# Reshaping an antibody's loops against a putative glutaredoxin

Target, a putative glutaredoxin from Deinococci (possibly one domain of it): MIVVYSTAWCPDCRAAKRALLELGLPFTEVDIERNSEAAELVMRLNNGKRSVPTLVYGPHAVSLSRFSVAKLKGWLEQVGLHAQSPT

Starting antibody Fv: VH: EVQLVESGGGLVKPGGSLRLSCAASGFTFSSYYMSWVRQTPEKRLEWVATIDPSDSEKYFPDSVQGRFTISRDNAKNSLYLQMNSLRAEDTAVYYCARLGNVYPYSYFASWGQGTTVTVSS VL: DIVMTQTPLSLSVTPGQPASISCKSSQSLLAGNKIDFVNWYLQKPGQSPQLLIYLDSFRASGVPDRFSGSGSGTDFTLKISRVEAEDVGVYYCLQSVGHPKTFGGGTKVEIK

The site on the target combined hydrophobic strand residues (Val3, Val30, Val56), a partly charged helical face (Glu37, Leu41, Arg44, Leu45) and loops bearing Asn35, Gly58 and Pro59. All structures and outcomes below were computed rather than measured, and remain unverified predictions. Residues are numbered sequentially along each chain, not by an antibody scheme.

## 1. Heavy 103 and light 35

The first mutant changed heavy tyrosine 103 to tryptophan and light isoleucine 35 to leucine. The starting design had no reliable pose, so their original contacts were unknown. The mutant ranked worse. It could not be placed either, leaving no structural explanation.

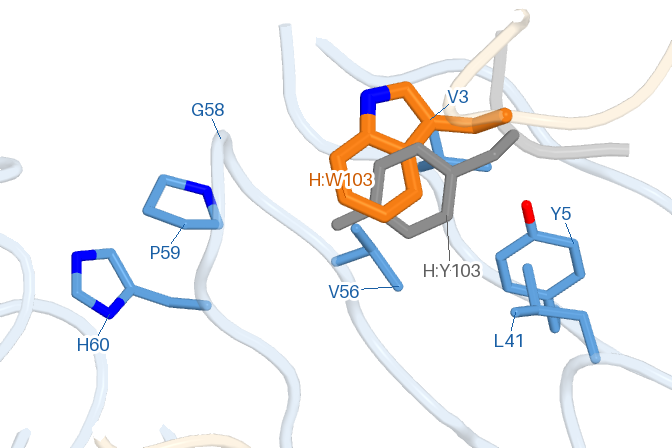
Heavy tyrosine 103 to tryptophan, with the old side chain gray, the new one orange, and target residues including Val3 and Val56 blue. Throughout, dashed lines are the polar contacts of just the one model drawn; a bond that most other predictions lack is treated as absent in the text.

## 2. Heavy 99 and 103

Again from the start, heavy leucine 99 went to aspartate and heavy tyrosine 103 to threonine, both in CDR-H3. This pair scored below the starting design, and its position on the target remained uncertain.

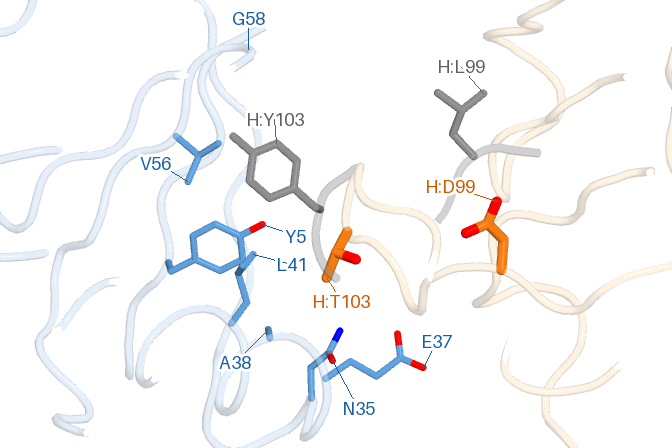
Heavy leucine 99 to aspartate and tyrosine 103 to threonine, with target Tyr5, Glu37 and Val56.

## 3. Heavy 101 and light 35

Next came heavy asparagine 101 to aspartate and light isoleucine 35 to valine. Predicted binding improved, making this the best design so far. A pose emerged in which light Val35 rested against target Leu45, while heavy Asp101 only grazed target Val30. The smaller valine may have fitted the helix better, though neither substitution was tested alone.

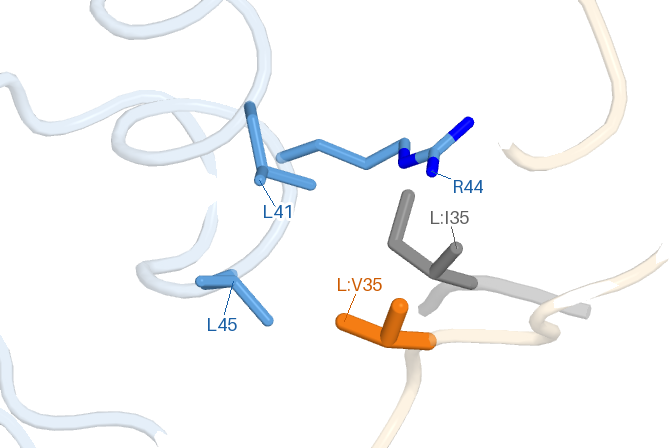
Light isoleucine 35 to valine, with target Leu41, Arg44 and Leu45.

## 4. Light 31 and 54

Building on mutant 3, light alanine 31 became isoleucine and light tyrosine 54 became phenylalanine. The alanine had no stable contact, and the tyrosine, a framework residue, brushed target Glu37. The result ranked far worse and lost its defined pose. Extra bulk in CDR-L1 may have crowded the target loop around Pro59.

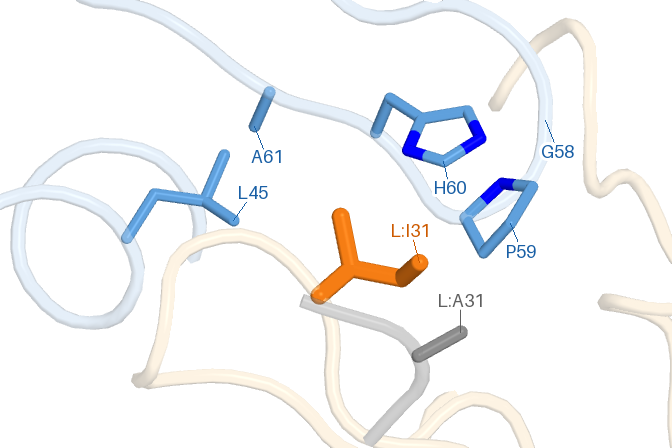
Light alanine 31 to isoleucine, overlaid on the earlier pose, with target Gly58, Pro59 and His60.

## 5. Heavy 52 and 103

Heavy aspartate 52, which skimmed target Met1, was changed to serine, and heavy tyrosine 103 to leucine. The tyrosine had lain against target Val56 and Gly58, hydrogen-bonding to the latter's backbone. This mutant scored above mutant 3, and both substitutions were carried forward.

Heavy Ser52 made no lasting contact, but heavy Leu103 nestled against target Val3 and Val56, suggesting that an aliphatic side chain suited this patch. Heavy Asp101 gained a hydrogen bond to target Asn35, and heavy Pro104 and Tyr105 reached target Val30 and Met1, respectively. These gains may have outweighed the losses, which included heavy Tyr33's hydrogen bond to the target Met1 backbone.

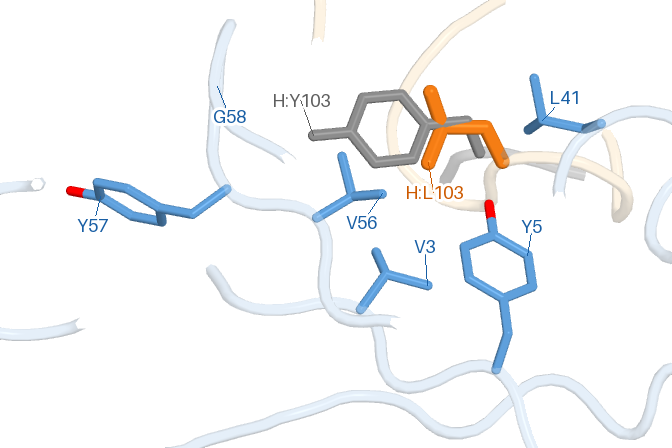
Heavy tyrosine 103 to leucine, with target Val3, Val56 and Gly58.

## 6. Heavy 102 and light 31

This mutant paired heavy valine 102 to leucine with light alanine 31 to isoleucine. The alanine still lacked a steady partner, whereas the valine touched target Glu37, Ala38 and Leu41 and hydrogen-bonded through its backbone to target Tyr5. Predicted binding was sharply reduced. No dependable pose remained, perhaps because one or both larger side chains lacked room.

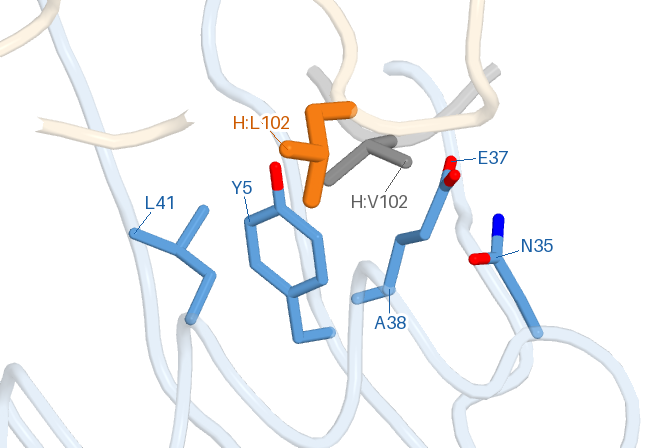
Heavy valine 102 to leucine, with target Tyr5, Glu37, Ala38 and Leu41.

## 7. Heavy 33 and light 35

Heavy tyrosine 33, in faint contact with target Met1 and Thr28, went to glutamate, and light valine 35, against target Leu45, went to tyrosine. The pair scored far below mutant 5 and could not be placed reliably. A ring may have been too large beside the helix, or the new charge poorly accommodated.

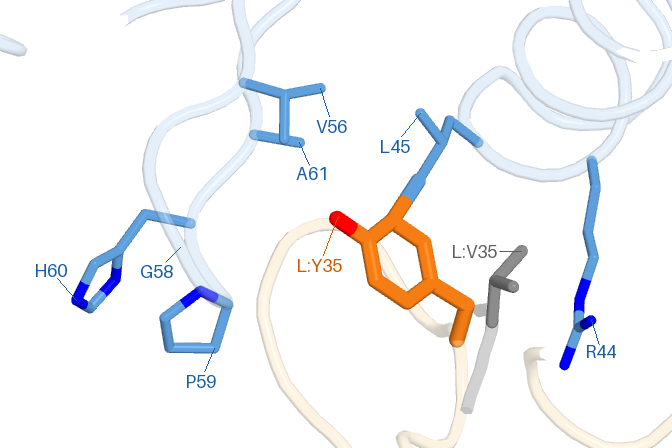
Light valine 35 to tyrosine, with target Arg44, Leu45 and Pro59.

## 8. Heavy 103 and light 54

Heavy leucine 103, seated on target Val3 and Val56, was returned to tyrosine, while light tyrosine 54, at the edge of target Glu37, became phenylalanine. The mutant ranked far worse, with no clear pose. This fitted a preference for leucine, although heavy Tyr103 had allowed a pose in mutant 3.

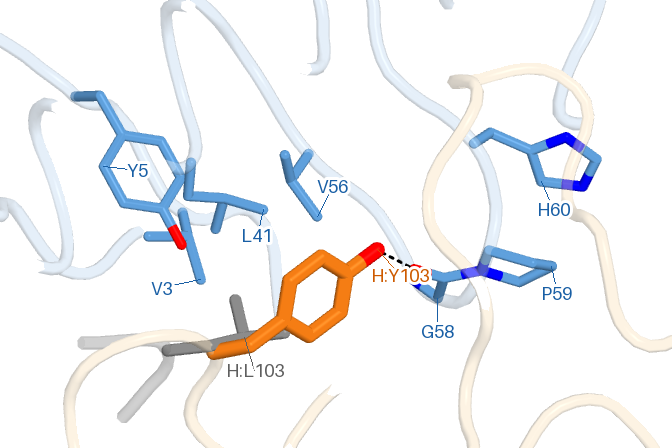
Heavy leucine 103 to tyrosine, with target Val3, Leu41 and Val56.

## 9. Light 31 and 54

Light alanine 31 was changed to lysine and light tyrosine 54 to isoleucine. Between them, the old residues offered only the tyrosine's glancing contact with target Glu37. The substitutions were expected to reduce affinity greatly, and the pose became uncertain. Such sparse contacts did not explain so large a loss.

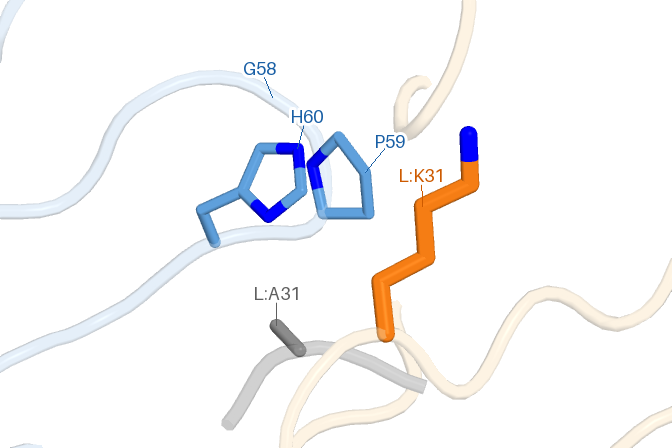
Light alanine 31 to lysine, overlaid on the earlier pose, with target Gly58, Pro59 and His60.

## 10. Light 37 and 54

Light phenylalanine 37, which leaned on target Leu41, became glutamine, and light tyrosine 54, beside target Glu37, became alanine. This design scored far below mutant 5. It had no settled pose, plausibly because removing two aromatic rings stripped away packing near the helix.

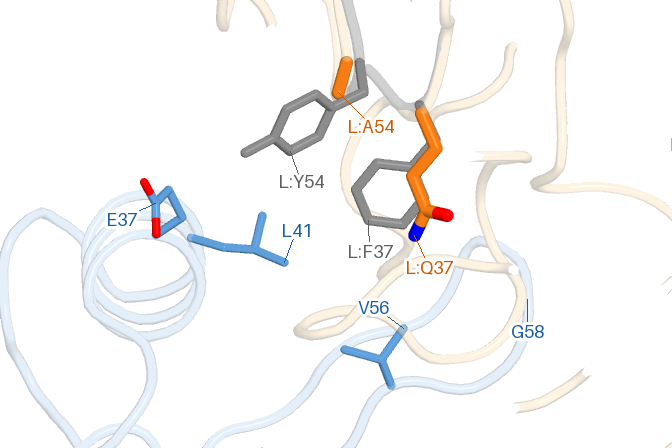
Light phenylalanine 37 to glutamine and tyrosine 54 to alanine, overlaid on the earlier pose, with target Glu37 and Leu41.

## 11. Heavy 101 and light 54

Heavy aspartate 101 went back to asparagine, and light tyrosine 54 to phenylalanine. The aspartate had hydrogen-bonded to target Asn35 through both backbone and side chain, and the tyrosine had just reached target Glu37. The mutant ranked better, replacing mutant 5 as the best design so far.

Both new residues kept those contacts, and light Phe37 gained packing against target Val56. A neutral amide may have been more comfortable near the acidic target Glu37, but the substitutions were not separated. Light Phe54 was tolerated here, suggesting that its companions drove the losses in mutants 4 and 8.

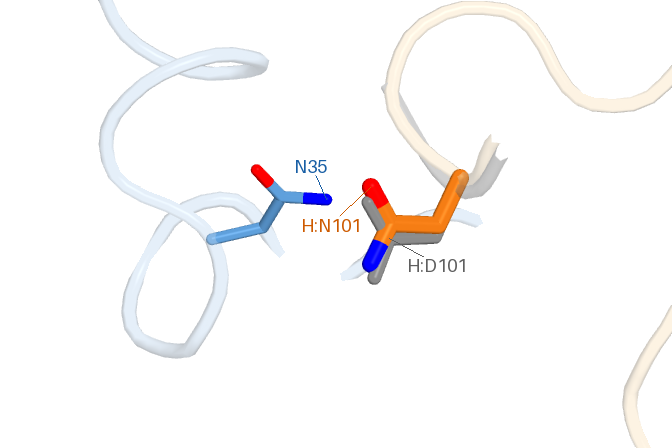
Heavy aspartate 101 to asparagine, with target Asn35.

## 12. Heavy 104 and light 35

Heavy proline 104 and light valine 35 were each changed to alanine. The proline had covered target Val3, Thr28 and Val30, and the valine target Leu41, Arg44 and Leu45. Predicted binding fell steeply. The antibody adopted a different pose, with heavy Ala104 on target Glu22 and light Ala35 scarcely reaching target Ala15. Trimming both side chains probably left too little to anchor the earlier arrangement.

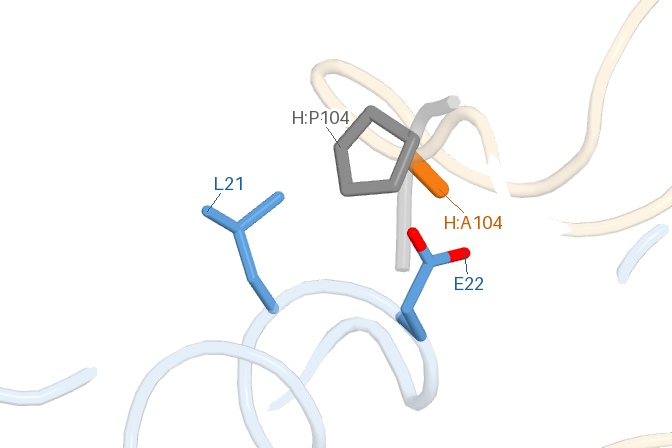
Heavy proline 104 to alanine, with the old binder overlaid on the new pose beside target Leu21 and Glu22.

## 13. Heavy 102 and light 58

Heavy valine 102 went to asparagine and light phenylalanine 58 to serine. Both had pressed against target Glu37 and Leu41, with the ring also spanning target Glu40 and Arg44. Against mutant 11, this ranked far worse and gave no trustworthy pose. The polar replacements likely made poor cover for the helix's nonpolar surface.

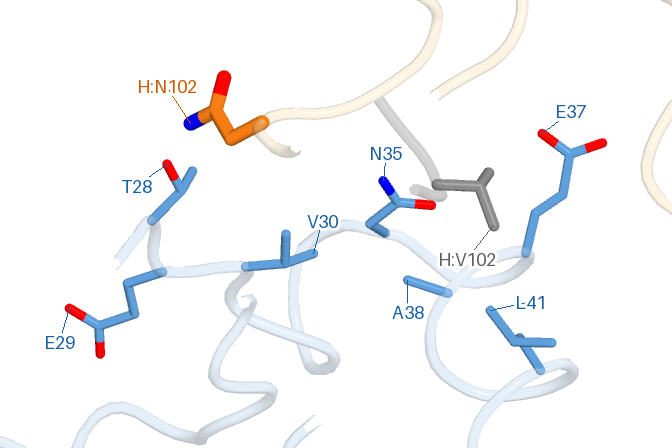
Heavy valine 102 to asparagine, overlaid on the earlier pose, with target Glu37, Ala38 and Leu41.

## 14. Light 30 and 57

Light leucine 30, in marginal contact with target Pro59, became alanine, and light serine 57, hydrogen-bonded to target Arg44, became arginine. The pair was expected to reduce affinity.

Light Arg57 lay against target Arg44, trading a hydrogen bond for probable charge repulsion. Light Ala30 had no steady contact, light Ala31 and Gly32 lost their hold on target Pro59, and light Lys34 came off target Leu45. The leucine may therefore have braced CDR-L1.

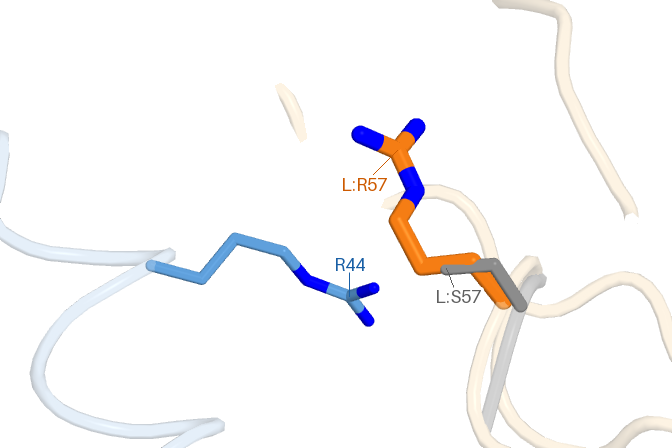
Light serine 57 to arginine, with target Arg44.

## 15. Heavy 102 and 105

Heavy valine 102, set against the helix, was changed to leucine, and heavy tyrosine 105 to phenylalanine. The tyrosine had touched target Met1 and Val3 and hydrogen-bonded to the target Gly58 backbone. The mutant scored far below the best design so far.

Heavy Leu102 kept the valine's contacts, while heavy Phe105 merely rested on target Gly58. The pose shifted, breaking the hydrogen bonds from heavy Asn101 to target Asn35 and from heavy Tyr33 to target Thr28. New bonds to target Met1 and Gln78 apparently did not compensate. Either the added bulk or the missing hydroxyl could have caused the shift.

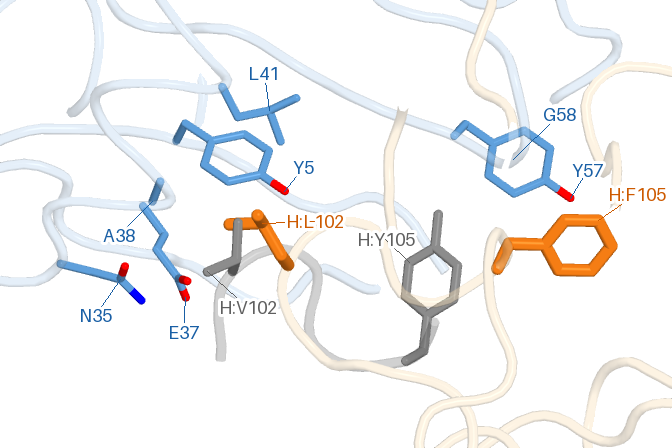
Heavy valine 102 to leucine and tyrosine 105 to phenylalanine, with target Asn35, Leu41 and Gly58.

## What this target wants from a binder

Mutant 11 was the best overall. It ranked far better than the start, with a moderately confident predicted interface, and carried heavy Ser52 and Leu103 and light Val35 and Phe54.

Final design: VH: EVQLVESGGGLVKPGGSLRLSCAASGFTFSSYYMSWVRQTPEKRLEWVATISPSDSEKYFPDSVQGRFTISRDNAKNSLYLQMNSLRAEDTAVYYCARLGNVLPYSYFASWGQGTTVTVSS VL: DIVMTQTPLSLSVTPGQPASISCKSSQSLLAGNKVDFVNWYLQKPGQSPQLLIFLDSFRASGVPDRFSGSGSGTDFTLKISRVEAEDVGVYYCLQSVGHPKTFGGGTKVEIK

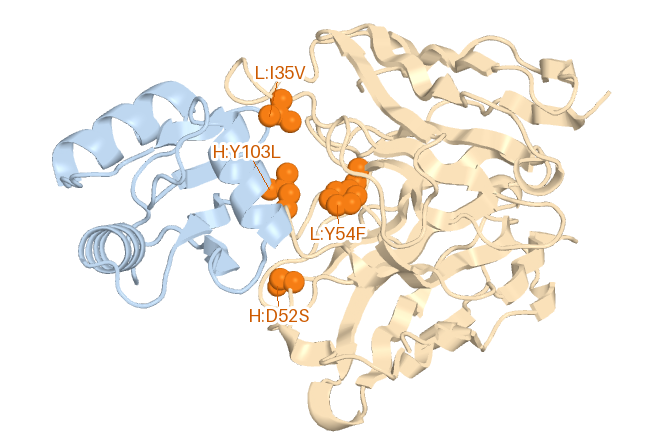
The final complex, with the target pale blue, the binder pale orange and side chains that differ from the start as orange spheres.

The predictions favored a CDR-H3 with a compact hydrophobic center: heavy Val102 against the target helix, and heavy Leu103 and Pro104 over the strand valines. Hydrogen bonds flanked it, from heavy Asn101 to target Asn35, heavy Tyr105 to target Gly58, and heavy Tyr33 to target Thr28.

On the light chain, they favored a modest hydrophobic side chain at 35, aromatic rings at 37 and 58, a small residue at 31 beside target Pro59, and a small polar partner at 57 for target Arg44.

Because substitutions came in pairs, the cautions are tentative. The predictions disfavored extra bulk at heavy 102 or light 31 and 35, polar residues or alanine in place of the hydrophobic anchors, and a positive charge facing target Arg44.